# Mutating a minibinder against an HTH LytTR-type domain

The target was an HTH LytTR-type domain-containing protein from Brevibacillus.

Target sequence: MKIPLFRKGFEEDGIYWVDLPQEITYLSHSKNKIEIHTEDDVYYMLTTLEDWKKVLKPYGFEKLDVGNIVNMNKVVSFDEKAQKVYFEEAPTKQSKFADVARVHISKLNHVKRLKK

Starting binder sequence: SKELKKKQYLYALAIPTHAIKVAIQLDNSGIVSAEDIQKFLEFFGEKAEAVHKGKLKVDFDSPDVYQEMRDEINREAEKLIKKHQ

In silico complex, binder last:
């Protein structure tokens, strides 16, 4: 479904339409808002990550760290040493990532590990 | 004014926040068609944009203004459920 969102830094443009769940990689907490991340952009919602965790779970989203909710269908690789998941095969220093707490590593048993 | 624009933005941001949550709940129920869920989101997305740009007037002095907005979203969702029953 296409959902209406305000884009971070482009609020004067008005509403942008984003595909849920297909375009969304992860949600993270930032100050008093939620950041909704796509491959290239960031959008805003209000409320807490806990409110969205239950609602987004049917779409394959999981909590991997205290500060995130991650679309598991978009995870491509896991850097086990850095404890980060990536959404592309050959991540760079500029690539988007989500942190992984140790207690959640078992959710990633099926994910390709990056070389040390 | 700067204060009015901030009130308009915060209220406009709250509309999609609630409408998206309700839309996901409608989708998970399997009762309402994908087409009608999308029209519901378009209606409230356009409303949020109109508020943000000052084209739709909102009484920010009303103590219930946010609850009235959530109630409107909930009523529209109930109409869609009844349509499909």
């Amino acid at each position: 479904m296409k959902i209406p969102l305000f884009r971070k830094g482009f609020e004067e443009d008005g509403i942008y339409w984003v595909d849920l769940p297909q375009e969304i990689t992860y949600l993270s907490h930032s100050k008093n808002k939620i950041e909704i991340h796509t491959e290239d952009d960031v959008y805003y919602m209000l409320t807490t990550l806990e409110d969205w965790k239950k609602v987004l779970k049917p779409y394959g989203f999981e909590k991997l760290d205290v500060g995130n909710i991650v679309n598991m269908n978009k995870v491509v690789s896991f850097d086990e040493k850095a404890q980060k998941v990536y959404f592309e095969e050959a991540p760079t220093k500029q690539s988007k990532f989500a942190d992984v707490a140790r207690v959640h590593i078992s959710k990633l048993n099926h994910v390709k590990r990056l070389k040390k | 004014s700067k204060e009015l624009k901030k009130k308009q933005y915060l209220y406009a941001l709250a509309i999609p926040t609630h409408a998206i949550k309700v839309a996901i709940q409608l989708d998970n129920s399997g009762i309402v068609s994908a087409e009608d869920i999308q029209k519901f989101l378009e209606f409230f997305g356009e409303k949020a944009e109109a508020v943000h740009k000052g084209k739709l007037k909102v009484d920010f002095d009303s103590p219930d203004v946010y609850q009235e907005m959530r109630d409107e979203i909930n009523r529209e969702a109930e109409k869609l459920i009844k349509k499909h029953q």

Nothing was measured at the bench: every structure and every effect on binding is a model's prediction.

## Step 1: I20T/H52F

The binder variant I20T/H52F showed a large loss in predicted affinity. In the starting design, I20 on helix 1 lay against target I3, P4 and W52, while H52 on helix 2 touched target F6 and hydrogen-bonded to the backbone of target E11. Threonine offers less nonpolar surface, and phenylalanine cannot make that bond. Either could have mattered, but the variant had no reliable pose to inspect. The starting design remained the parent.

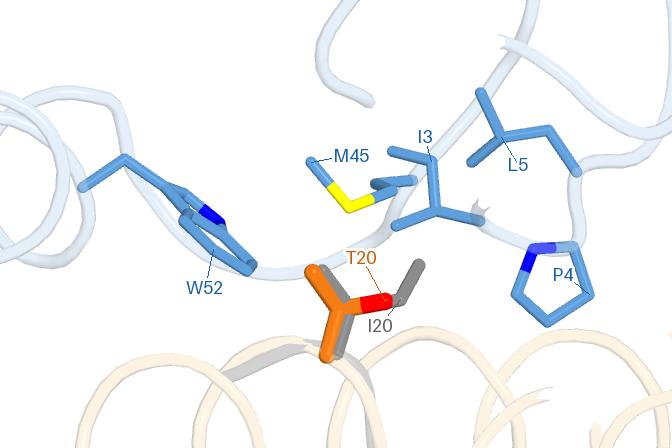
I20T on the parent's pose, with the old side chain gray, the new one orange, and target residues including I3, P4 and W52 blue. Dashes in these pictures mark polar contacts in a single prediction; the discussion ignores those that don't recur across predictions.

## Step 2: I20Y/E49H

Given I20Y/E49H, predicted binding dropped sharply. The model could not place this binder with confidence. Tyrosine may have been too bulky or polar for the hydrophobic patch around binder I20. On helix 2, histidine replaced a glutamate that had touched target G14 and hydrogen-bonded to the backbone of target I15. Neither mutation was kept.

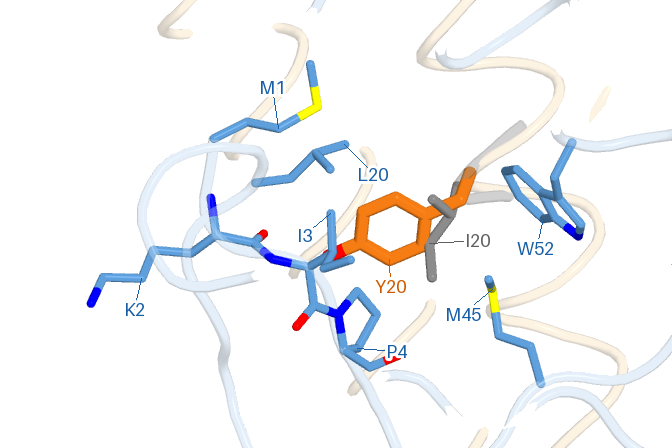
I20Y on the parent's pose, near target I3, P4, M45 and W52.

## Step 3: K21Y/E42W/E49L

Carrying K21Y/E42W/E49L, the modelled complex appeared far less stable than the parent's. K21 on helix 1 had rested on target W52, and E42 on helix 2 on target W17, yet neither new aromatic ring found a lasting partner. Leucine at 49 lost the backbone hydrogen bond and only grazed target I15, and binder L13 left target K33. The added hydrophobic surface apparently went unused, and the parent stayed.

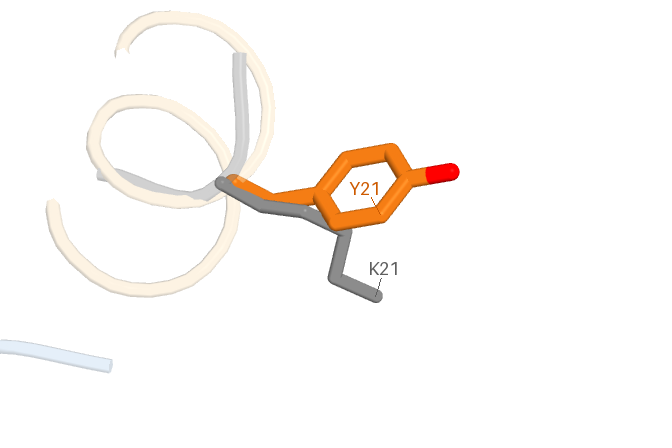
K21Y, with the old binder laid onto the new pose and no target residue near enough to draw.

## Step 4: L10M/I24A

Variant L10M/I24A gave a gain in predicted affinity. On helix 1, L10 had only brushed target L46, whereas the longer, flexible methionine settled against it. Alanine at 24 kept target Y59 but gave up L20, W52 and V55. Nearby, binder N28 gained a hydrogen bond to the backbone of target V55, while binder D27 left target M1. The new contacts may have outweighed the lost ones, though neither mutation can be credited alone. This variant became the parent.

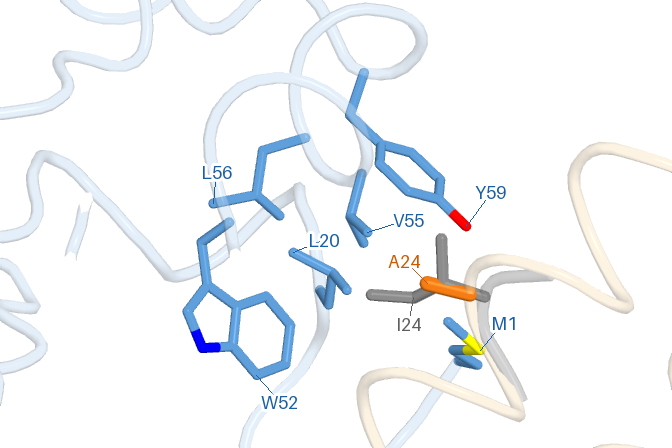
I24A among target L20, W52, V55 and Y59.

## Step 5: P16L/H52F

With P16L/H52F, computed binding fell steeply. P16 on helix 1 had sat against target P4, and binder H52 against target F6. Both replacements are hydrophobic, which looks reasonable for those partners, but no dependable pose emerged, so the contacts do not explain the loss. The parent was retained.

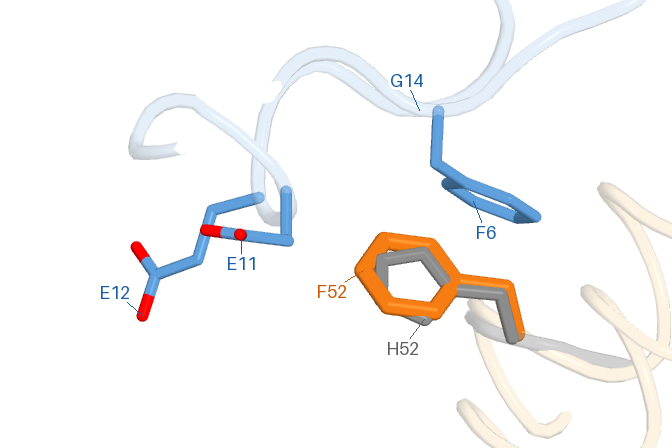
H52F on the parent's pose, beside target F6 and E11.

## Step 6: I20T/Q38E

The complex carrying I20T/Q38E was predicted to be much less stable than the parent's. Its arrangement was uncertain. Threonine put a hydroxyl where isoleucine had covered target I3, P4, L5 and W52. Q38 on helix 2 had hydrogen-bonded to the backbone of target K2, and glutamate, though similar in shape, lacks glutamine's donor group. Either change could have been costly, and both were discarded.

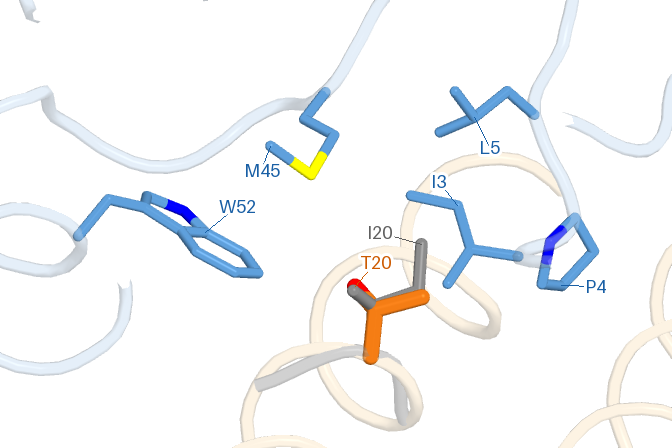
I20T on the parent's pose, facing target I3, P4, L5 and W52.

## Step 7: A23I/H52E

A23I/H52E brought a large loss in computed affinity. A23 on helix 1 had touched target M1, where a branched side chain might not fit. Glutamate at 52 removed the ring that had met target F6 and probably placed negative charge near the acidic target E11. Without a trustworthy pose, both explanations are conjecture. The parent was unchanged.

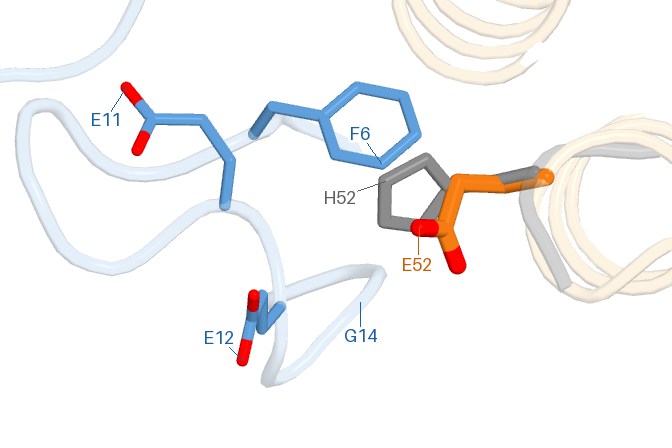
H52E on the parent's pose, near target F6, E11 and E12.

## Step 8: K21R/L41V

Given K21R/L41V, predicted binding stayed about level. Arginine preserved lysine's contacts with target W52 and V55 and added a salt bridge to target D51. On helix 2, the shorter valine only skimmed target M1 and P4, which L41 had covered, and binder E49 lost its backbone hydrogen bond. Gains and losses may have cancelled, and the variant was not adopted.

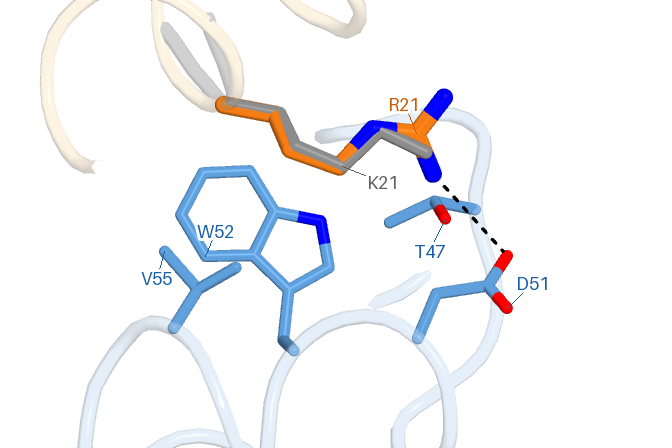
K21R with target D51, W52 and V55.

## Step 9: T17S/Q38E

With T17S/Q38E, the modelled complex looked far less stable than the parent's. T17 on helix 1 had hydrogen-bonded to the backbone of target L46 and nestled against L46 and T47. Serine keeps the hydroxyl but lacks the methyl group, so it may have packed less well. Q38E again put the bond to target K2 at risk. No clear pose was available to separate these effects, and the parent stood.

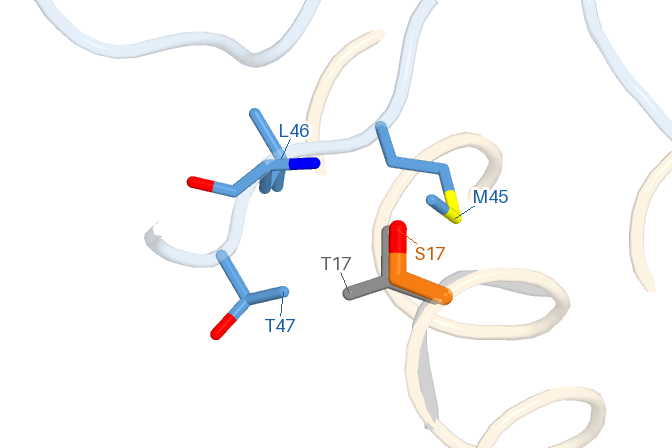
T17S on the parent's pose, alongside target M45, L46 and T47.

## Step 10: D27A/K53G

Variant D27A/K53G lost heavily in predicted affinity. Alanine removed the helix 1 carboxylate that had hydrogen-bonded to target Y59. Binder K53 had hardly reached target D13, but glycine can loosen a helix, so it might have disturbed helix 2 regardless. The model settled on no convincing binding mode, and neither mutation went forward.

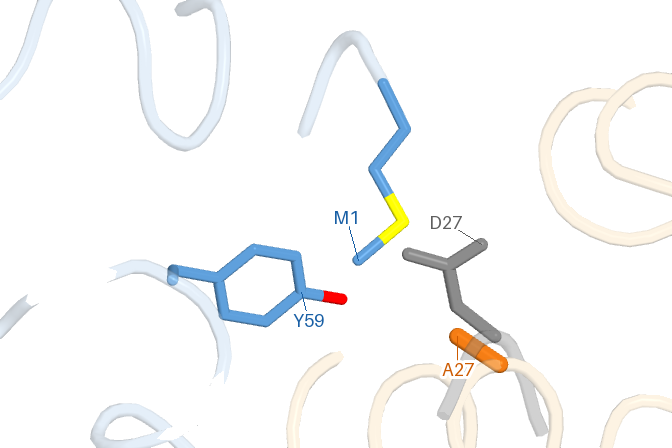
D27A on the parent's pose, with target M1 and Y59.

## Step 11: Y9N/A24M

Given Y9N/A24M, modelled binding dropped a long way. Methionine at 24 reached beyond target Y59 to L20, W52, V55 and L56. However, asparagine at 9, early in helix 1, lost the tyrosine's hold on target F6 and E11, and binder N28 and E49 lost their hydrogen bonds to the target backbone. Filling one patch apparently did not make up for losses elsewhere. The parent stayed.

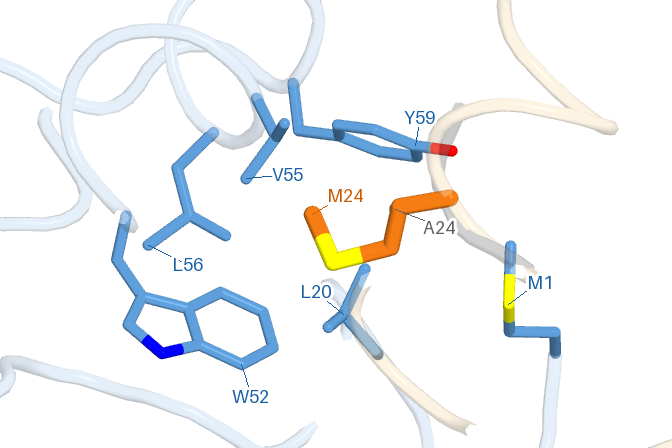
A24M among target L20, W52, V55, L56 and Y59.

## Step 12: Y9K/A14F/H52W

Carrying Y9K/A14F/H52W, the complex was predicted to be less stable than the parent's. Tryptophan at binder position 52 kept target F6 and added packing and a backbone hydrogen bond with target E11. Phenylalanine at 14 on helix 1 merely grazed target L46, as alanine had. Lysine at 9 made no lasting contact, so losing the tyrosine's contacts with target F6 and E11 was again a plausible cost. The variant was set aside.

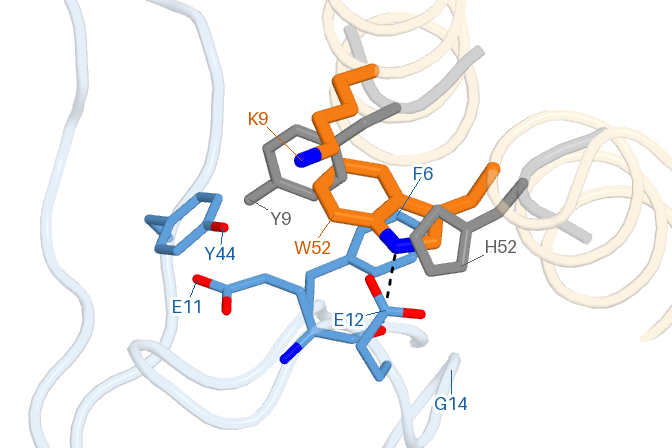
H52W and Y9K near target F6, E11 and Y44.

## Step 13: L13G/E49R

L13G/E49R produced a large loss in expected affinity. L13 on helix 1 had bridged target F6, K33, Y44 and L46, and glycine leaves no side chain to do so. Arginine at 49 reversed the charge of the residue bonded to the backbone of target I15. Both are plausible causes, though the variant could not be reliably positioned. The parent was kept.

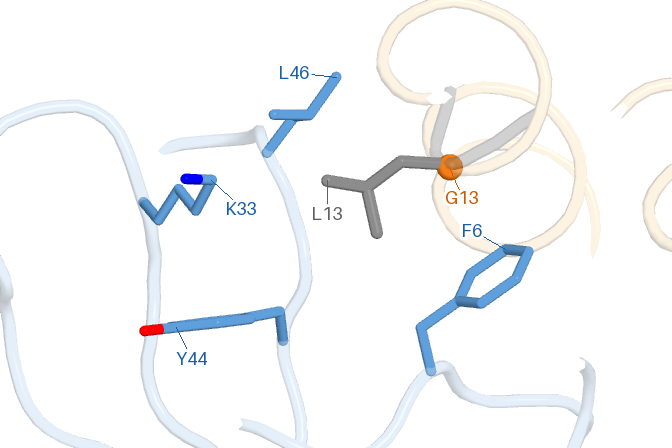
L13G on the parent's pose, amid target F6, K33, Y44 and L46.

## Step 14: P16L/A24I/R75K

With P16L/A24I/R75K, predicted binding rose. Proline at 16 had met only target P4, but leucine also reached L5, F6 and I15, a nonpolar surface that suits it. The restored isoleucine at 24 touched target L20, V55 and Y59, although binder N28 lost its bond to target V55. Position 75 on helix 3 had no steady contact before or after.

Broader hydrophobic packing is a likely explanation, but no mutation was isolated. The result also suggests that H52F, or the particular combination, caused the loss in step 5. This variant became the parent.

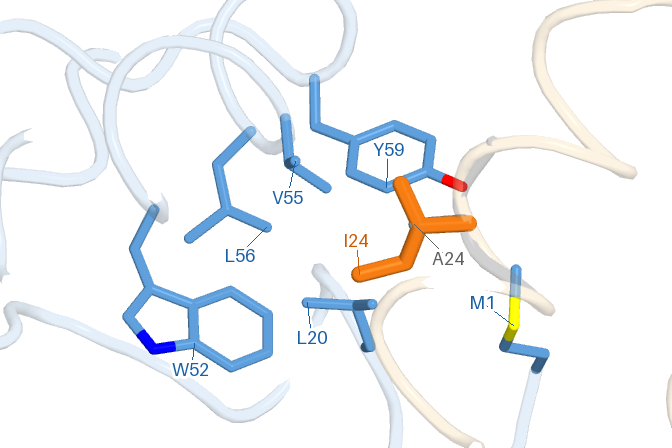
A24I with target L20, W52, V55 and Y59.

## Step 15: L16V/A23F

The computed complex carrying L16V/A23F appeared far less stable than the parent's. Valine at 16 retained target P4 but let go of L5, F6 and I15. Phenylalanine at 23 spread over target M1, I3, L20 and W52, where alanine had only brushed M1. Meanwhile, binder M10 lost target L46, and binder L13 lost target K33 and Y44. Helix 1 may have shifted, gaining contact at one end at the other's expense. Neither mutation was kept.

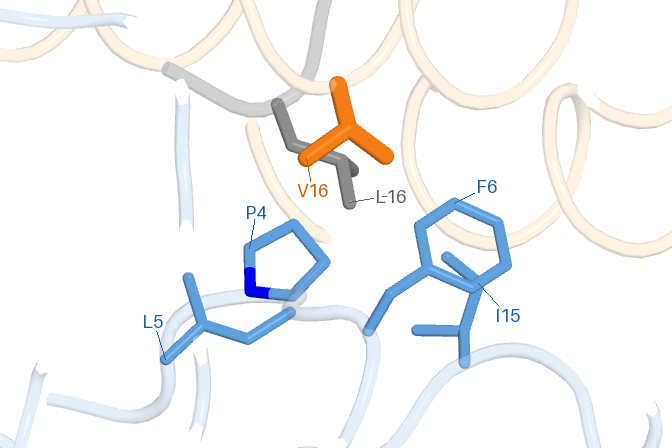
L16V beside target P4, L5, F6 and I15.

## Step 16: A12S/L41M/E42K

Variant A12S/L41M/E42K showed a steep loss in predicted affinity. Serine added polarity where A12 on helix 1 had met target F6. On helix 2, methionine replaced the leucine lying on target M1 and P4, and lysine reversed the charge beside target W17. With no credible pose, the cause could not be assigned. The parent remained.

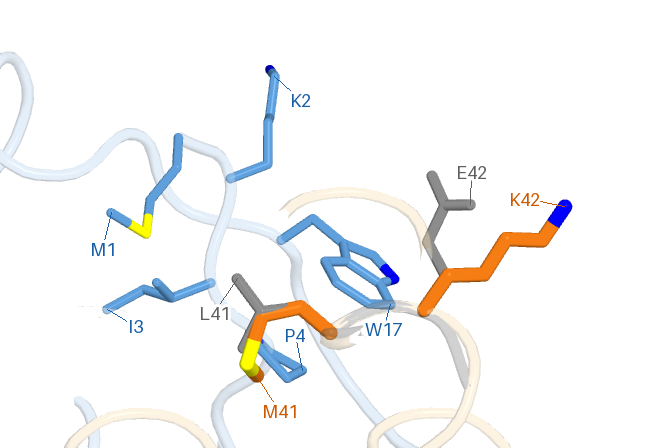
L41M and E42K on the parent's pose, near target M1, K2, P4 and W17.

## Step 17: A12Q/E42S/H52F

Given A12Q/E42S/H52F, computed binding fell sharply. Glutamine at 12 may have crowded target F6, and serine at 42 may have been too short to reach target W17. Phenylalanine at 52 replaced the polar ring that had lain against target F6 and E11. The pose was too uncertain to check these ideas, and the parent was retained.

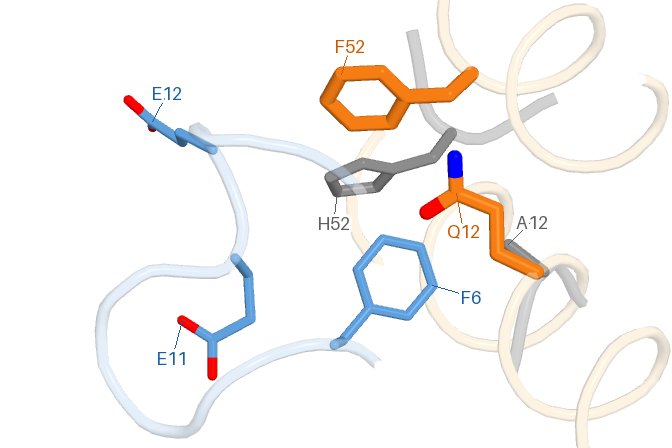
H52F and A12Q on the parent's pose, with target F6, E11 and E12.

## The final design

The best design came from step 14: SKELKKKQYMYALAILTHAIKVAIQLDNSGIVSAEDIQKFLEFFGEKAEAVHKGKLKVDFDSPDVYQEMRDEINKEAEKLIKKHQ

It differed from the start by L10M/P16L/R75K, since position 24 had returned to isoleucine. Its predicted binding was far better than the starting design's, and its interface was modelled with confidence.

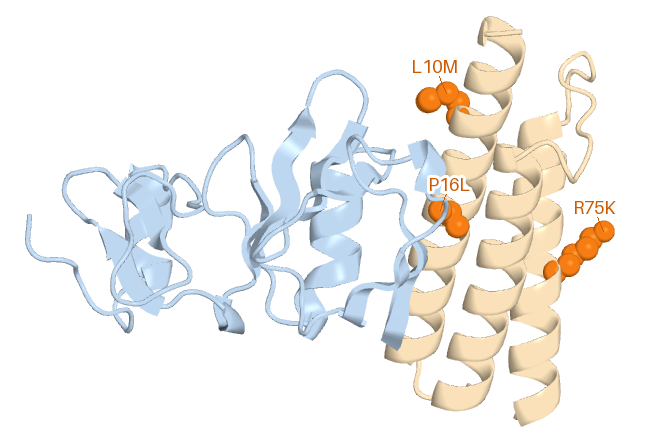
The final complex, with the target pale blue, the binder pale orange, and the side chains changed by L10M/P16L/R75K as orange spheres.

## What this target wants from a binder

Mutations always came in groups, so preferences at single positions are inferences. The predictions favor a largely hydrophobic face on helix 1: Y9 and a small A12 against target F6, M10 and L13 against target L46, L16 across target P4, L5, F6 and I15, and I20 against target I3, P4 and W52. Position 24, by target Y59, accepted alanine or isoleucine, and position 21 accepted lysine or arginine.

Around that face, they favor keeping the hydrogen bonds from binder T17, Q38 and E49 to the target backbone at L46, K2 and I15, and from binder D27 to target Y59. On helix 2, they favor an aliphatic residue at 41 near target M1 and P4, glutamate at 42 by target W17, and histidine at 52 by target F6 and E11.

The changes to avoid are those that accompanied predicted losses: replacing binder Y9, I20, Q38, E42, E49 or H52, shrinking L13, L16, T17 or D27, and enlarging A12 or A23. Extra bulk did not pay off in variants that also lost contacts at the other end of helix 1.